Substitutions in a minibinder against a hydrogenase expression/formation protein

The target was a hydrogenase expression/formation protein from Gammaproteobacteria, or possibly one domain of it. Its site consisted of helices and an adjoining loop, with a hydrophobic patch among charged side chains.

Target sequence: MSALIDRLTTEQGYPVAKLDTIDDLVAANDFLVLFFTNDPARCPESNDVAVILPELQWAFQNRFQVAVVDRESEQALKKRYPFNQWPALVVLQRGIPLEVISRVRDWAEYRAILEPLLVAGSQSEQPISNTRLS

Starting binder, 72 residues: QNEENREIFRTLLLYLFRRNPEVEKKYGHAPEKIVDKFMEAFKDEESFREQFRAFLANPELFIKFVEEMAKQ

Predicted structure:
Amino acid sequence: MSALIDRLTTEQGYPVAKLDTIDDLVAANDFLVLFFTNDPARCPESNDVAVILPELQWAFQNRFQVAVVDRESEQALKKRYPFNQWPALVVLQRGIPLEVISRVRDWAEYRAILEPLLVAGSQSEQPISNTRLS
Amino acid sequence: QNEENREIFRTLLLYLFRRNPEVEKKYGHAPEKIVDKFMEAFKDEESFREQFRAFLANPELFIKFVEEMAKQ
């Protein structure tokens, strides 16, 4: 077992996401990040993500909640929130998957992915059906 | 828990070390001695996290700190 991952729920206070609790977590949190770890003995990058997650949450002023996916629920929750590579962070807004961040990333990559998602919710900034603005 | 905090801090420092191309290029084959000296420079968790966050905000600062530790 990974002490670094275990501390996320025992010391950091992140909830555990289980198949029978996920809907409550989604309902309680506008932005929810699900942390899928796999077996840390076979997936050691999960430890790197585990130590980075609290700093990432801090950097975004706690605008997202983190839940650590229960190991016995991983297969069932992966069917509901699909991703291809381990470890994975699945970013949900009101239960809708916005992005999947697989594997450990550079700090700048985490910020580049998350920053526009956490300010999303305003009307689209794209020009409406118009390639000739003047 | 001092020992688990040390494991967290070491992992965080190694994360920075391995994700900074200049540092990885120069020191990436044997980062442990530099990380150990970094760990000795901080007396508590709050001071470590404050400095770590400064390194995240300013990668050039981390490079200079690694170079200073490597001189020893």
């Amino acid at each position: 077992m990974s002490a670094l991952i275990d501390r996320l729920t025992t010391e950091q206070g992140y909830p555990v996401a289980k198949l029978d609790t996920i809907d409550d977590l989604v309902a309680a949190n506008d932005f929810l990040v699900l942390f899928f770890t796999n077996d840390p003995a076979r997936c050691p990058e999960s430890n790197d993500v585990a130590v980075i997650l609290p700093e990432l949450q801090w950097a975004f002023q706690n605008r997202f909640q983190v839940a650590v996916v229960d190991r016995e629920s991983e297969q069932a929750l992966k069917k509901r929130y699909p991703f291809n590579q381990w470890p994975a962070l699945v970013v949900l807004q009101r239960g809708i998957p916005l992005e999947v961040i697989s594997r450990v990333r550079d700090w700048a990559e985490y910020r580049a992915i998350l920053e526009p998602l956490l300010v999303a919710g305003s009307q689209s900034e794209q020009p409406i059906s118009n390639t000739r603005l003047s | 828990q001092n020992e688990e905090n040390r494991e967290i801090f070491r992992t965080l420092l190694l994360y920075l070390f391995r994700r900074n191309p200049e540092v990885e290029k120069k020191y990436g084959h044997a980062p442990e001695k530099i990380v150990d000296k970094f760990m000795e420079a901080f007396k508590d968790e709050e001071s470590f996290r404050e400095q770590f966050r400064a390194f995240l905000a300013n990668p050039e600062l981390f490079i200079k700190f690694v170079e200073e530790m490597a001189k020893q």

All structures and outcomes here were predicted by a model, and none was measured in an experiment.

The starting binder used its first helix to meet the target's Leu4, Arg7, Val51, Ile52 and the stretch from Val104 to Trp107. Its fourth helix met the target's Ile52, Glu55, Trp58 and Trp107. Each round began from the best design so far, and substitutions were carried forward only where noted.

1. F52Y/L56M changed the fourth helix, where Phe52 lay against the target's Ile52 and Glu55, and Leu56 against its Trp107. The pair yielded a binder predicted to grip the target far less firmly than the starting design. Met56 still reached Trp107, but Tyr52 had no stable contact. The added hydroxyl may have suited the partly nonpolar surface poorly, though neither substitution was isolated.

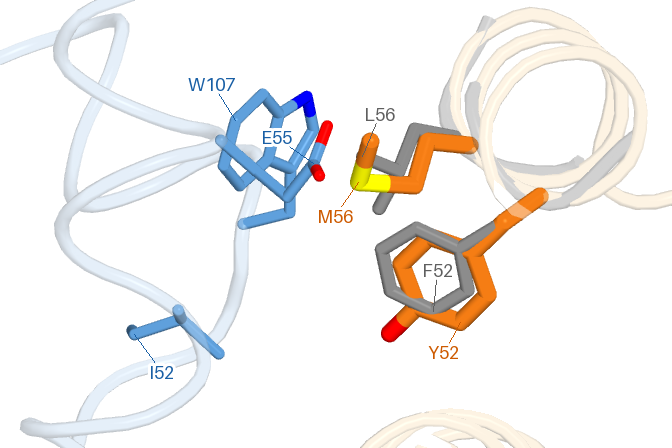
F52Y/L56M beside target Ile52, Glu55 and Trp107, with old side chains gray, new ones orange and target residues blue. Here and below, any dashes link polar atoms that lie close in one sampled model; the discussion ignores those that don't recur across predictions.

2. L56F put an aromatic ring in place of the leucine touching target Trp107. Relative to the best design so far, it greatly weakened the predicted association. The model could not place the binder reliably, so crowding by the larger ring was only a possible explanation.

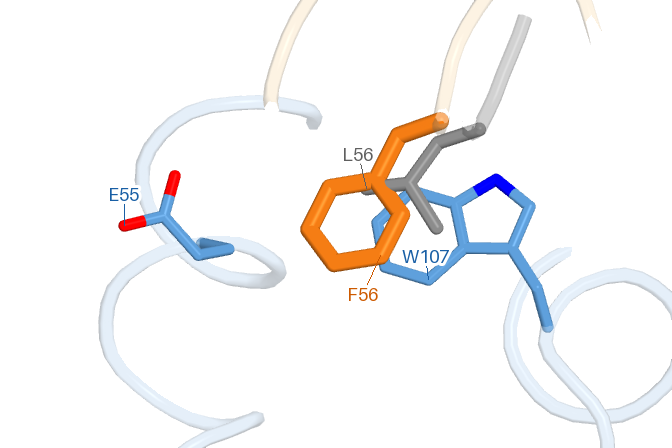
L56F with target Glu55 and Trp107.

3. R49K/R53Y replaced fourth-helix arginines that formed salt bridges with target Glu55, with Arg53 also resting on target Trp58. The pair likely disfavored complex formation by a wide margin. Lys49 kept its salt bridge, while Tyr53 hydrogen-bonded to Glu55 and touched Trp107 instead of Trp58. Binder Ile8 also left target Leu4. Losing arginine's combination of charge and packing at position 53 plausibly contributed.

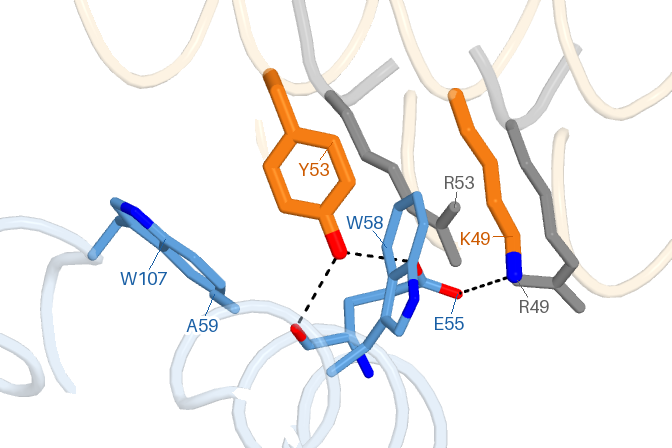
R49K/R53Y with target Glu55, Trp58 and Trp107.

4. R53K shortened the side chain spanning target Glu55 and Trp58 while keeping its charge. Predicted engagement of the target waned sharply, and no dependable arrangement emerged. Positive charge alone was apparently insufficient, perhaps because arginine's flat guanidinium group can both pair with a carboxylate and lie against a ring.

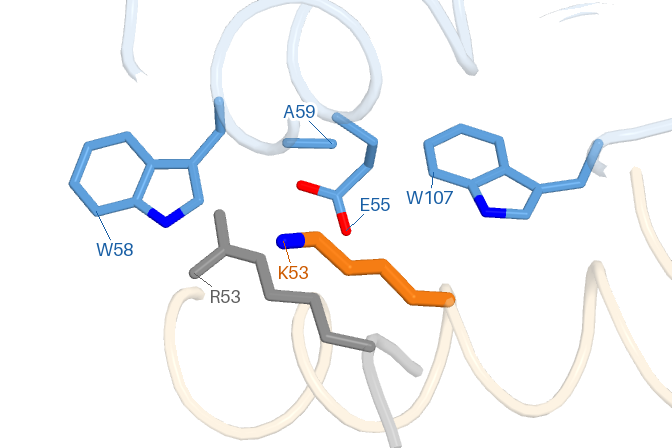
R53K with target Glu55, Trp58 and Trp107.

5. Y15N/R19K altered the first helix. Tyr15 had touched the target's Ile52 and Val104 and hydrogen-bonded to its backbone at Arg105 and Trp107, while Arg19 paired with its Asp106. In this variant, the binder's modelled hold was far weaker. Its placement was uncertain, but asparagine probably could not fill the ring's space, and lysine may have added to the loss.

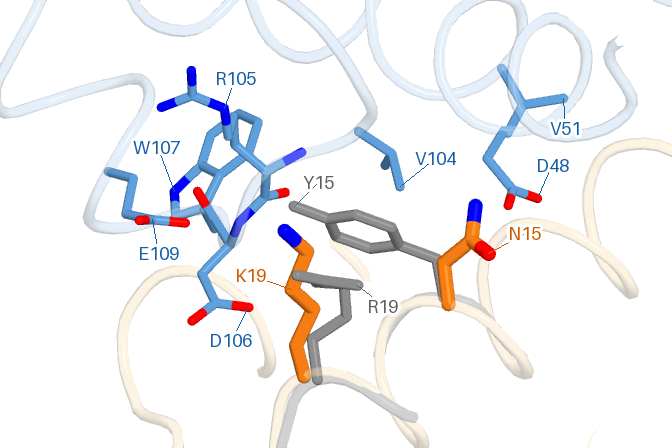
Y15N/R19K laid onto the earlier design's pose, with target Val104, Arg105, Asp106 and Trp107.

6. T11V/R19H replaced a threonine touching target Leu4 and Val51, along with the arginine paired with Asp106. It yielded a binder expected to grip less firmly than the best design so far. Val11 retained only Val51, His19 made a hydrogen bond in place of the salt bridge, and binder Arg49 sat near the like-charged target Arg7. Any of these could have contributed.

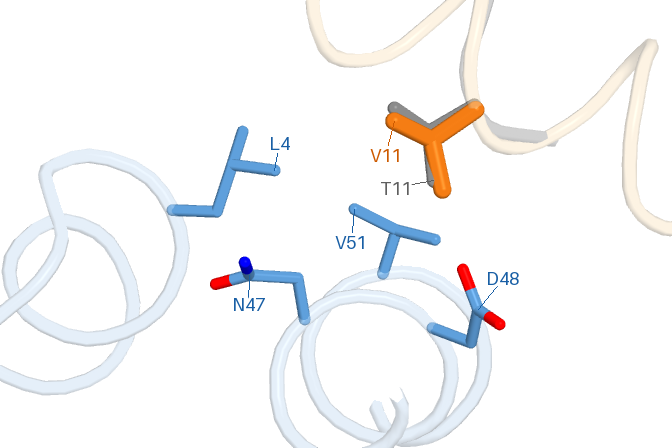
T11V with target Leu4, Asn47, Asp48 and Val51.

7. R19Y/L56F put rings at the positions contacting target Asp106 and Trp107. Relative to the best design so far, it weakened the computed association considerably. Tyr19 lay against target Val104 and Asp106, while Phe56 touched target Glu55 and Trp107, with a backbone hydrogen bond to the latter. The added packing apparently could not offset the lost salt bridge, the bulk at position 56, or both.

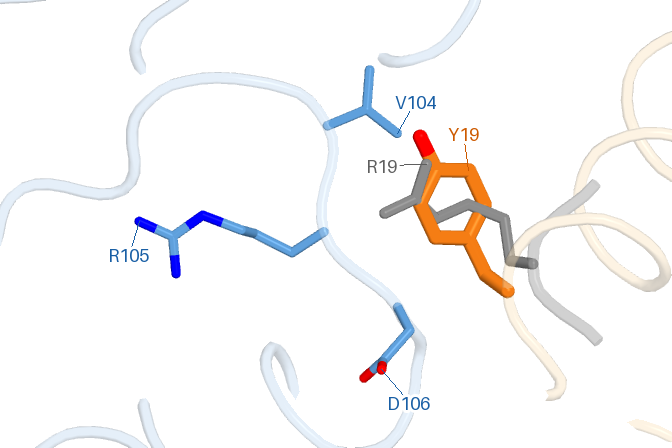
R19Y with target Val104, Arg105 and Asp106.

8. R19K/R49L changed the arginines paired with target Asp106 and Glu55, respectively. It likely disfavored complex formation strongly. No trustworthy arrangement was found, though lysine's shorter reach and leucine's lack of charge may have undermined pairing with those acids.

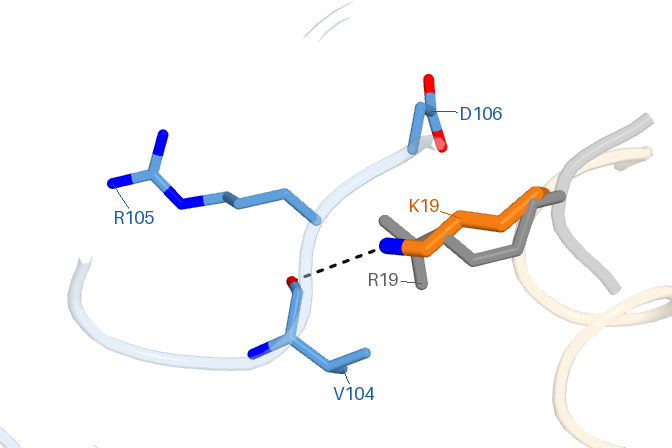
R19K with target Val104, Arg105 and Asp106.

9. E7R/L56P reversed the charge of binder Glu7, which touched target Leu4, and replaced the leucine on target Trp107. Modelled engagement fell steeply, leaving the binder's position unresolved. Proline lacks a backbone amide hydrogen and may have disrupted the fourth helix, but the charge reversal could also have mattered.

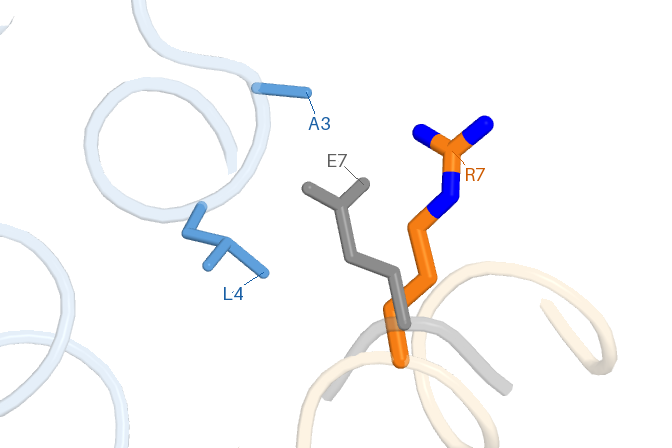
E7R laid onto the earlier design's pose, with target Ala3 and Leu4.

10. Y15W enlarged the ring that touched target Ile52 and Val104 and bonded to the backbone of Arg105 and Trp107. In this variant, the binder's predicted hold was stronger, and Y15W was carried forward. Trp15 nestled against the target's Ile52, Asp106, Trp107 and Tyr110, keeping the hydrogen bond to Arg105. The indole probably filled this space better while still acting as a donor, outweighing a lost salt bridge between binder Glu4 and target Arg7.

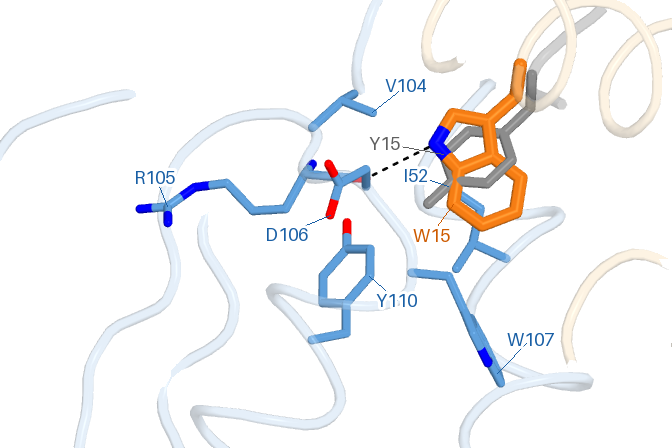
Y15W with target Ile52, Arg105, Asp106, Trp107 and Tyr110.

11. I8R/A41I replaced Ile8, which lay on target Arg7 and Val51, and Ala41, a third-helix residue without lasting target contact. It yielded a binder predicted to grip far less firmly than the best design so far. Arg8 touched target Leu4 and Val51 near the positive Arg7. The binder shifted, separating its Glu7 from Leu4 and its Thr11 from target Asp48. Repulsion or altered packing within the binder could have been involved.

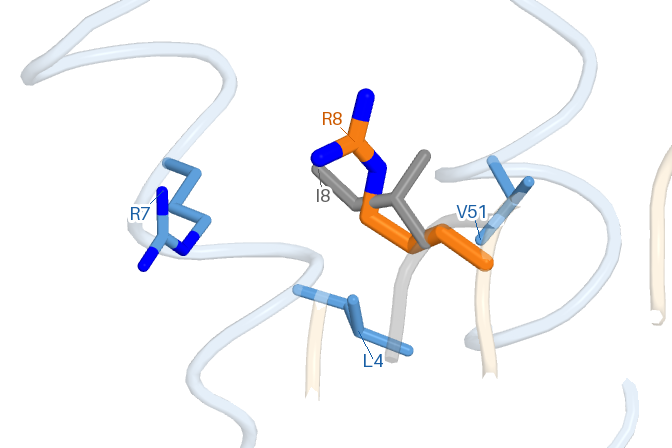
I8R with target Leu4, Arg7 and Val51.

12. E4F/R49Q/L56M changed Glu4, near the like-charged target Glu11; Arg49, paired with target Glu55 but close to Arg7; and Leu56, on target Trp107. Relative to the best design so far, it weakened the predicted association. In a shifted arrangement, Phe4 met target Ala3, Leu4 and Arg7, and Met56 met Glu55 and Trp107, but Gln49 only grazed Glu55. The lost salt bridge may have outweighed any relief from repulsion.

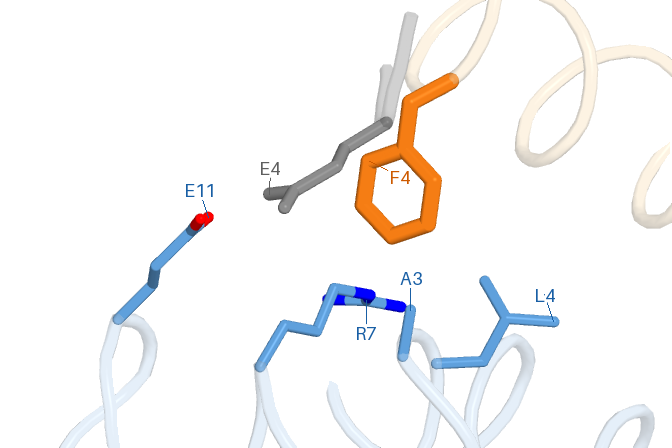
E4F with target Ala3, Leu4, Arg7 and Glu11.

13. I8R/P31L/A57Q replaced the isoleucine on target Arg7 and Val51, plus Pro31 in the third helix and Ala57 in the fourth, neither in regular target contact. The set likely favored complex formation and was carried forward. Arg8 touched Val51, Gln57 reached target Trp107, and Leu31 stayed off the interface. Binder Glu7 paired with target Arg7 and Trp15 reached target Asp48, although binder Thr11 and Leu12 lost contacts. Since I8R also appeared in round 11, its companions probably made the difference, perhaps through the Trp107 contact or a steadier third helix.

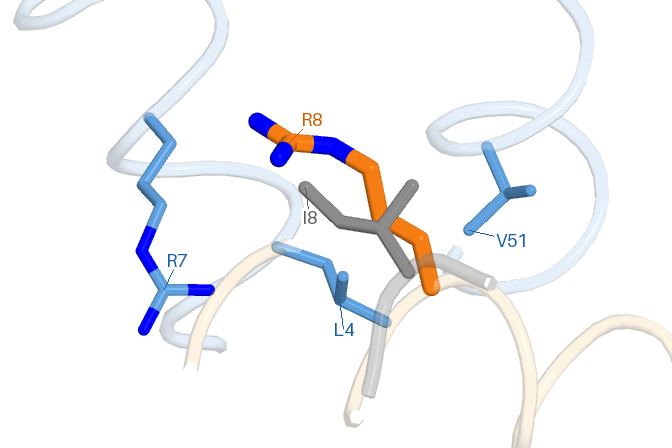
I8R with target Leu4, Arg7 and Val51.

14. L14K/A30L changed a first-helix residue and a loop residue, neither consistently touching the target. Predicted engagement intensified, and both substitutions were kept. Neither new side chain made a stable target contact. Binder Arg8 gained a salt bridge to target Glu55 and packing against Arg7, while binder Glu4 and Glu7 lost their contacts with Arg7. The benefit was presumably indirect.

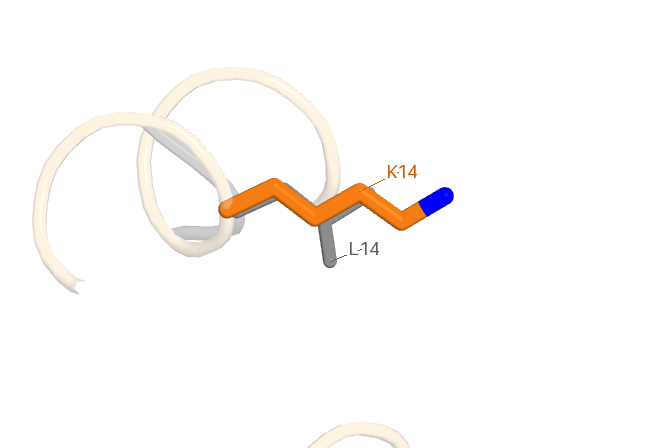
L14K, with no target residue close enough to be drawn.

15. R19N replaced the arginine paired with target Asp106. In this variant, the binder's computed hold was weaker. Asn19 made no lasting contact, and binder Arg8 switched its salt bridge from target Glu55 to Glu11. A short, neutral side chain probably lacked the reach and charge that Asp106 favored.

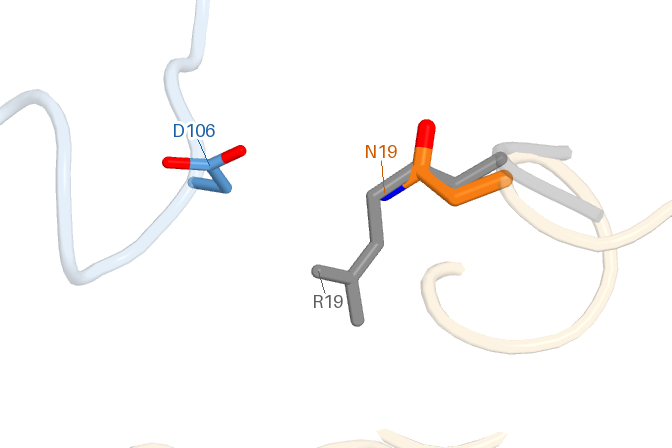
R19N with target Asp106.

16. E4F/R8A replaced Glu4, near target Glu11, and Arg8, which touched target Arg7 and Val51 and paired with Glu55. It yielded a binder expected to grip about as firmly as the best design so far, and was not kept. Phe4 lay on target Leu4 and Arg7, while Ala8 only brushed Leu4 and Val51. New packing and reduced repulsion may have balanced the loss of Arg8's contacts.

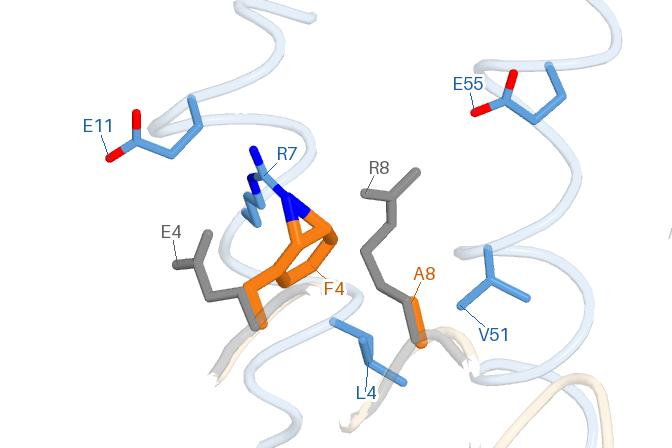
E4F/R8A with target Leu4, Arg7, Glu11, Val51 and Glu55.

17. R8V/L56V replaced that same arginine and Leu56, which by then touched target Ile52, Glu55 and Trp107. The pair likely disfavored complex formation heavily. Val8 retained only Val51 and Val56 only Trp107. The binder shifted, gaining some contacts but losing others at its Thr11, Phe52 and Gln57. Valine's short reach and modest helix propensity were plausible causes.

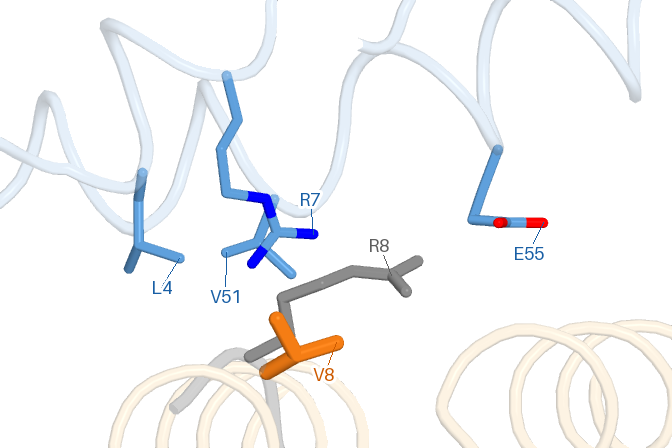
R8V with target Leu4, Arg7, Val51 and Glu55.

18. E7Q neutralized the binder glutamate resting on target Leu4. Predicted engagement waned markedly. Gln7 still touched Leu4 and binder Glu4 gained contact with target Arg7, so the contacts did not explain the drop. The negative charge may have helped offset the nearby binder Arg8 and target Arg7.

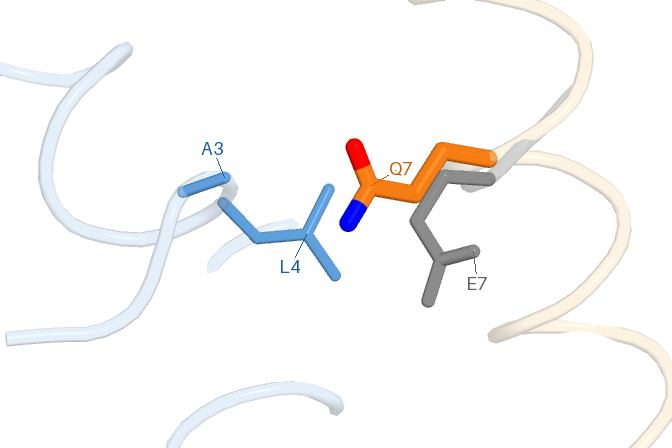
E7Q with target Ala3 and Leu4.

19. R8I/F52I/L56I changed Arg8, on target Arg7, Val51 and Glu55; Phe52, on target Val51 and Glu55; and Leu56, on target Ile52, Glu55 and Trp107. In this variant, the binder's modelled hold was weaker. Ile8 and Ile56 preserved the packing, but position 8 lost its salt bridge and binder Ile52 had no stable contact. Either loss could have been responsible.

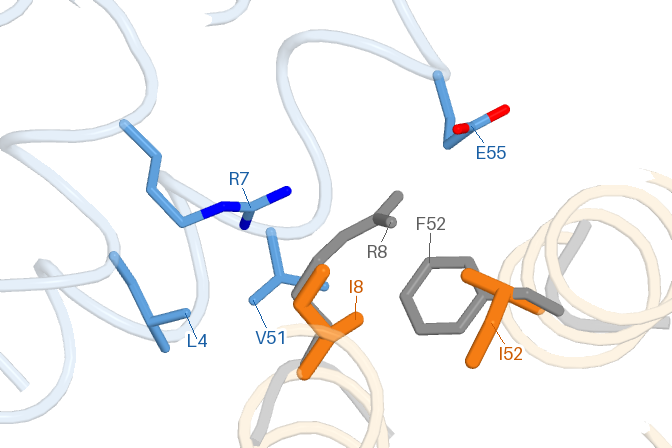
R8I and F52I with target Leu4, Arg7, Val51 and Glu55.

The best design overall came from round 14. It carried I8R/L14K/Y15W/A30L/P31L/A57Q and was predicted to bind far better than the start.

Final sequence: QNEENRERFRTLLKWLFRRNPEVEKKYGHLLEKIVDKFMEAFKDEESFREQFRAFLQNPELFIKFVEEMAKQ

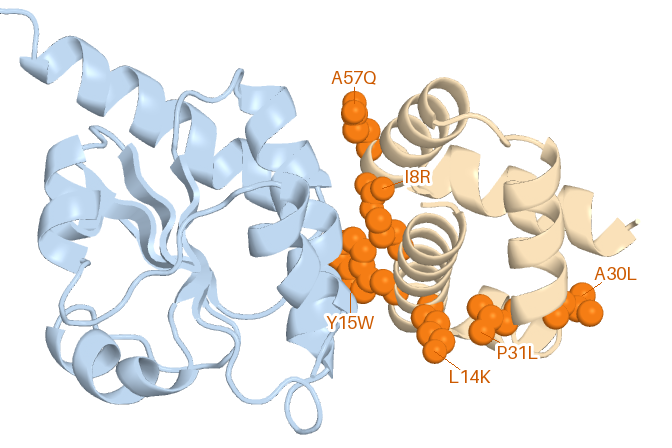
The final complex, with the target pale blue, the binder pale orange and side chains that differ from the start as orange spheres.

On the binder's first helix, the predictions favored tryptophan at 15, a broad ring against target Ile52 and the loop from Val104 to Asp106. They also favored arginine at 19 for Asp106 and, for less clear reasons, glutamate at 7. Binder Thr11 lay against target Leu4, Asn47, Asp48 and Val51, and binder Arg18 paired with Asp48, though neither was tested alone. The preference at position 8 depended on context.

On the fourth helix, they favored arginine at 53 for target Glu55 and Trp58, and leucine at 56 for target Ile52 and Trp107. Support for binder Arg49, Phe52 and Gln57 came only from combined substitutions, as did that for Lys14, Leu30 and Leu31 outside the interface. The clearest things to avoid, by these predictions, were neutralizing position 7, placing a short neutral residue at 19, treating lysine as equivalent to arginine at 53, and putting an aromatic ring at 56.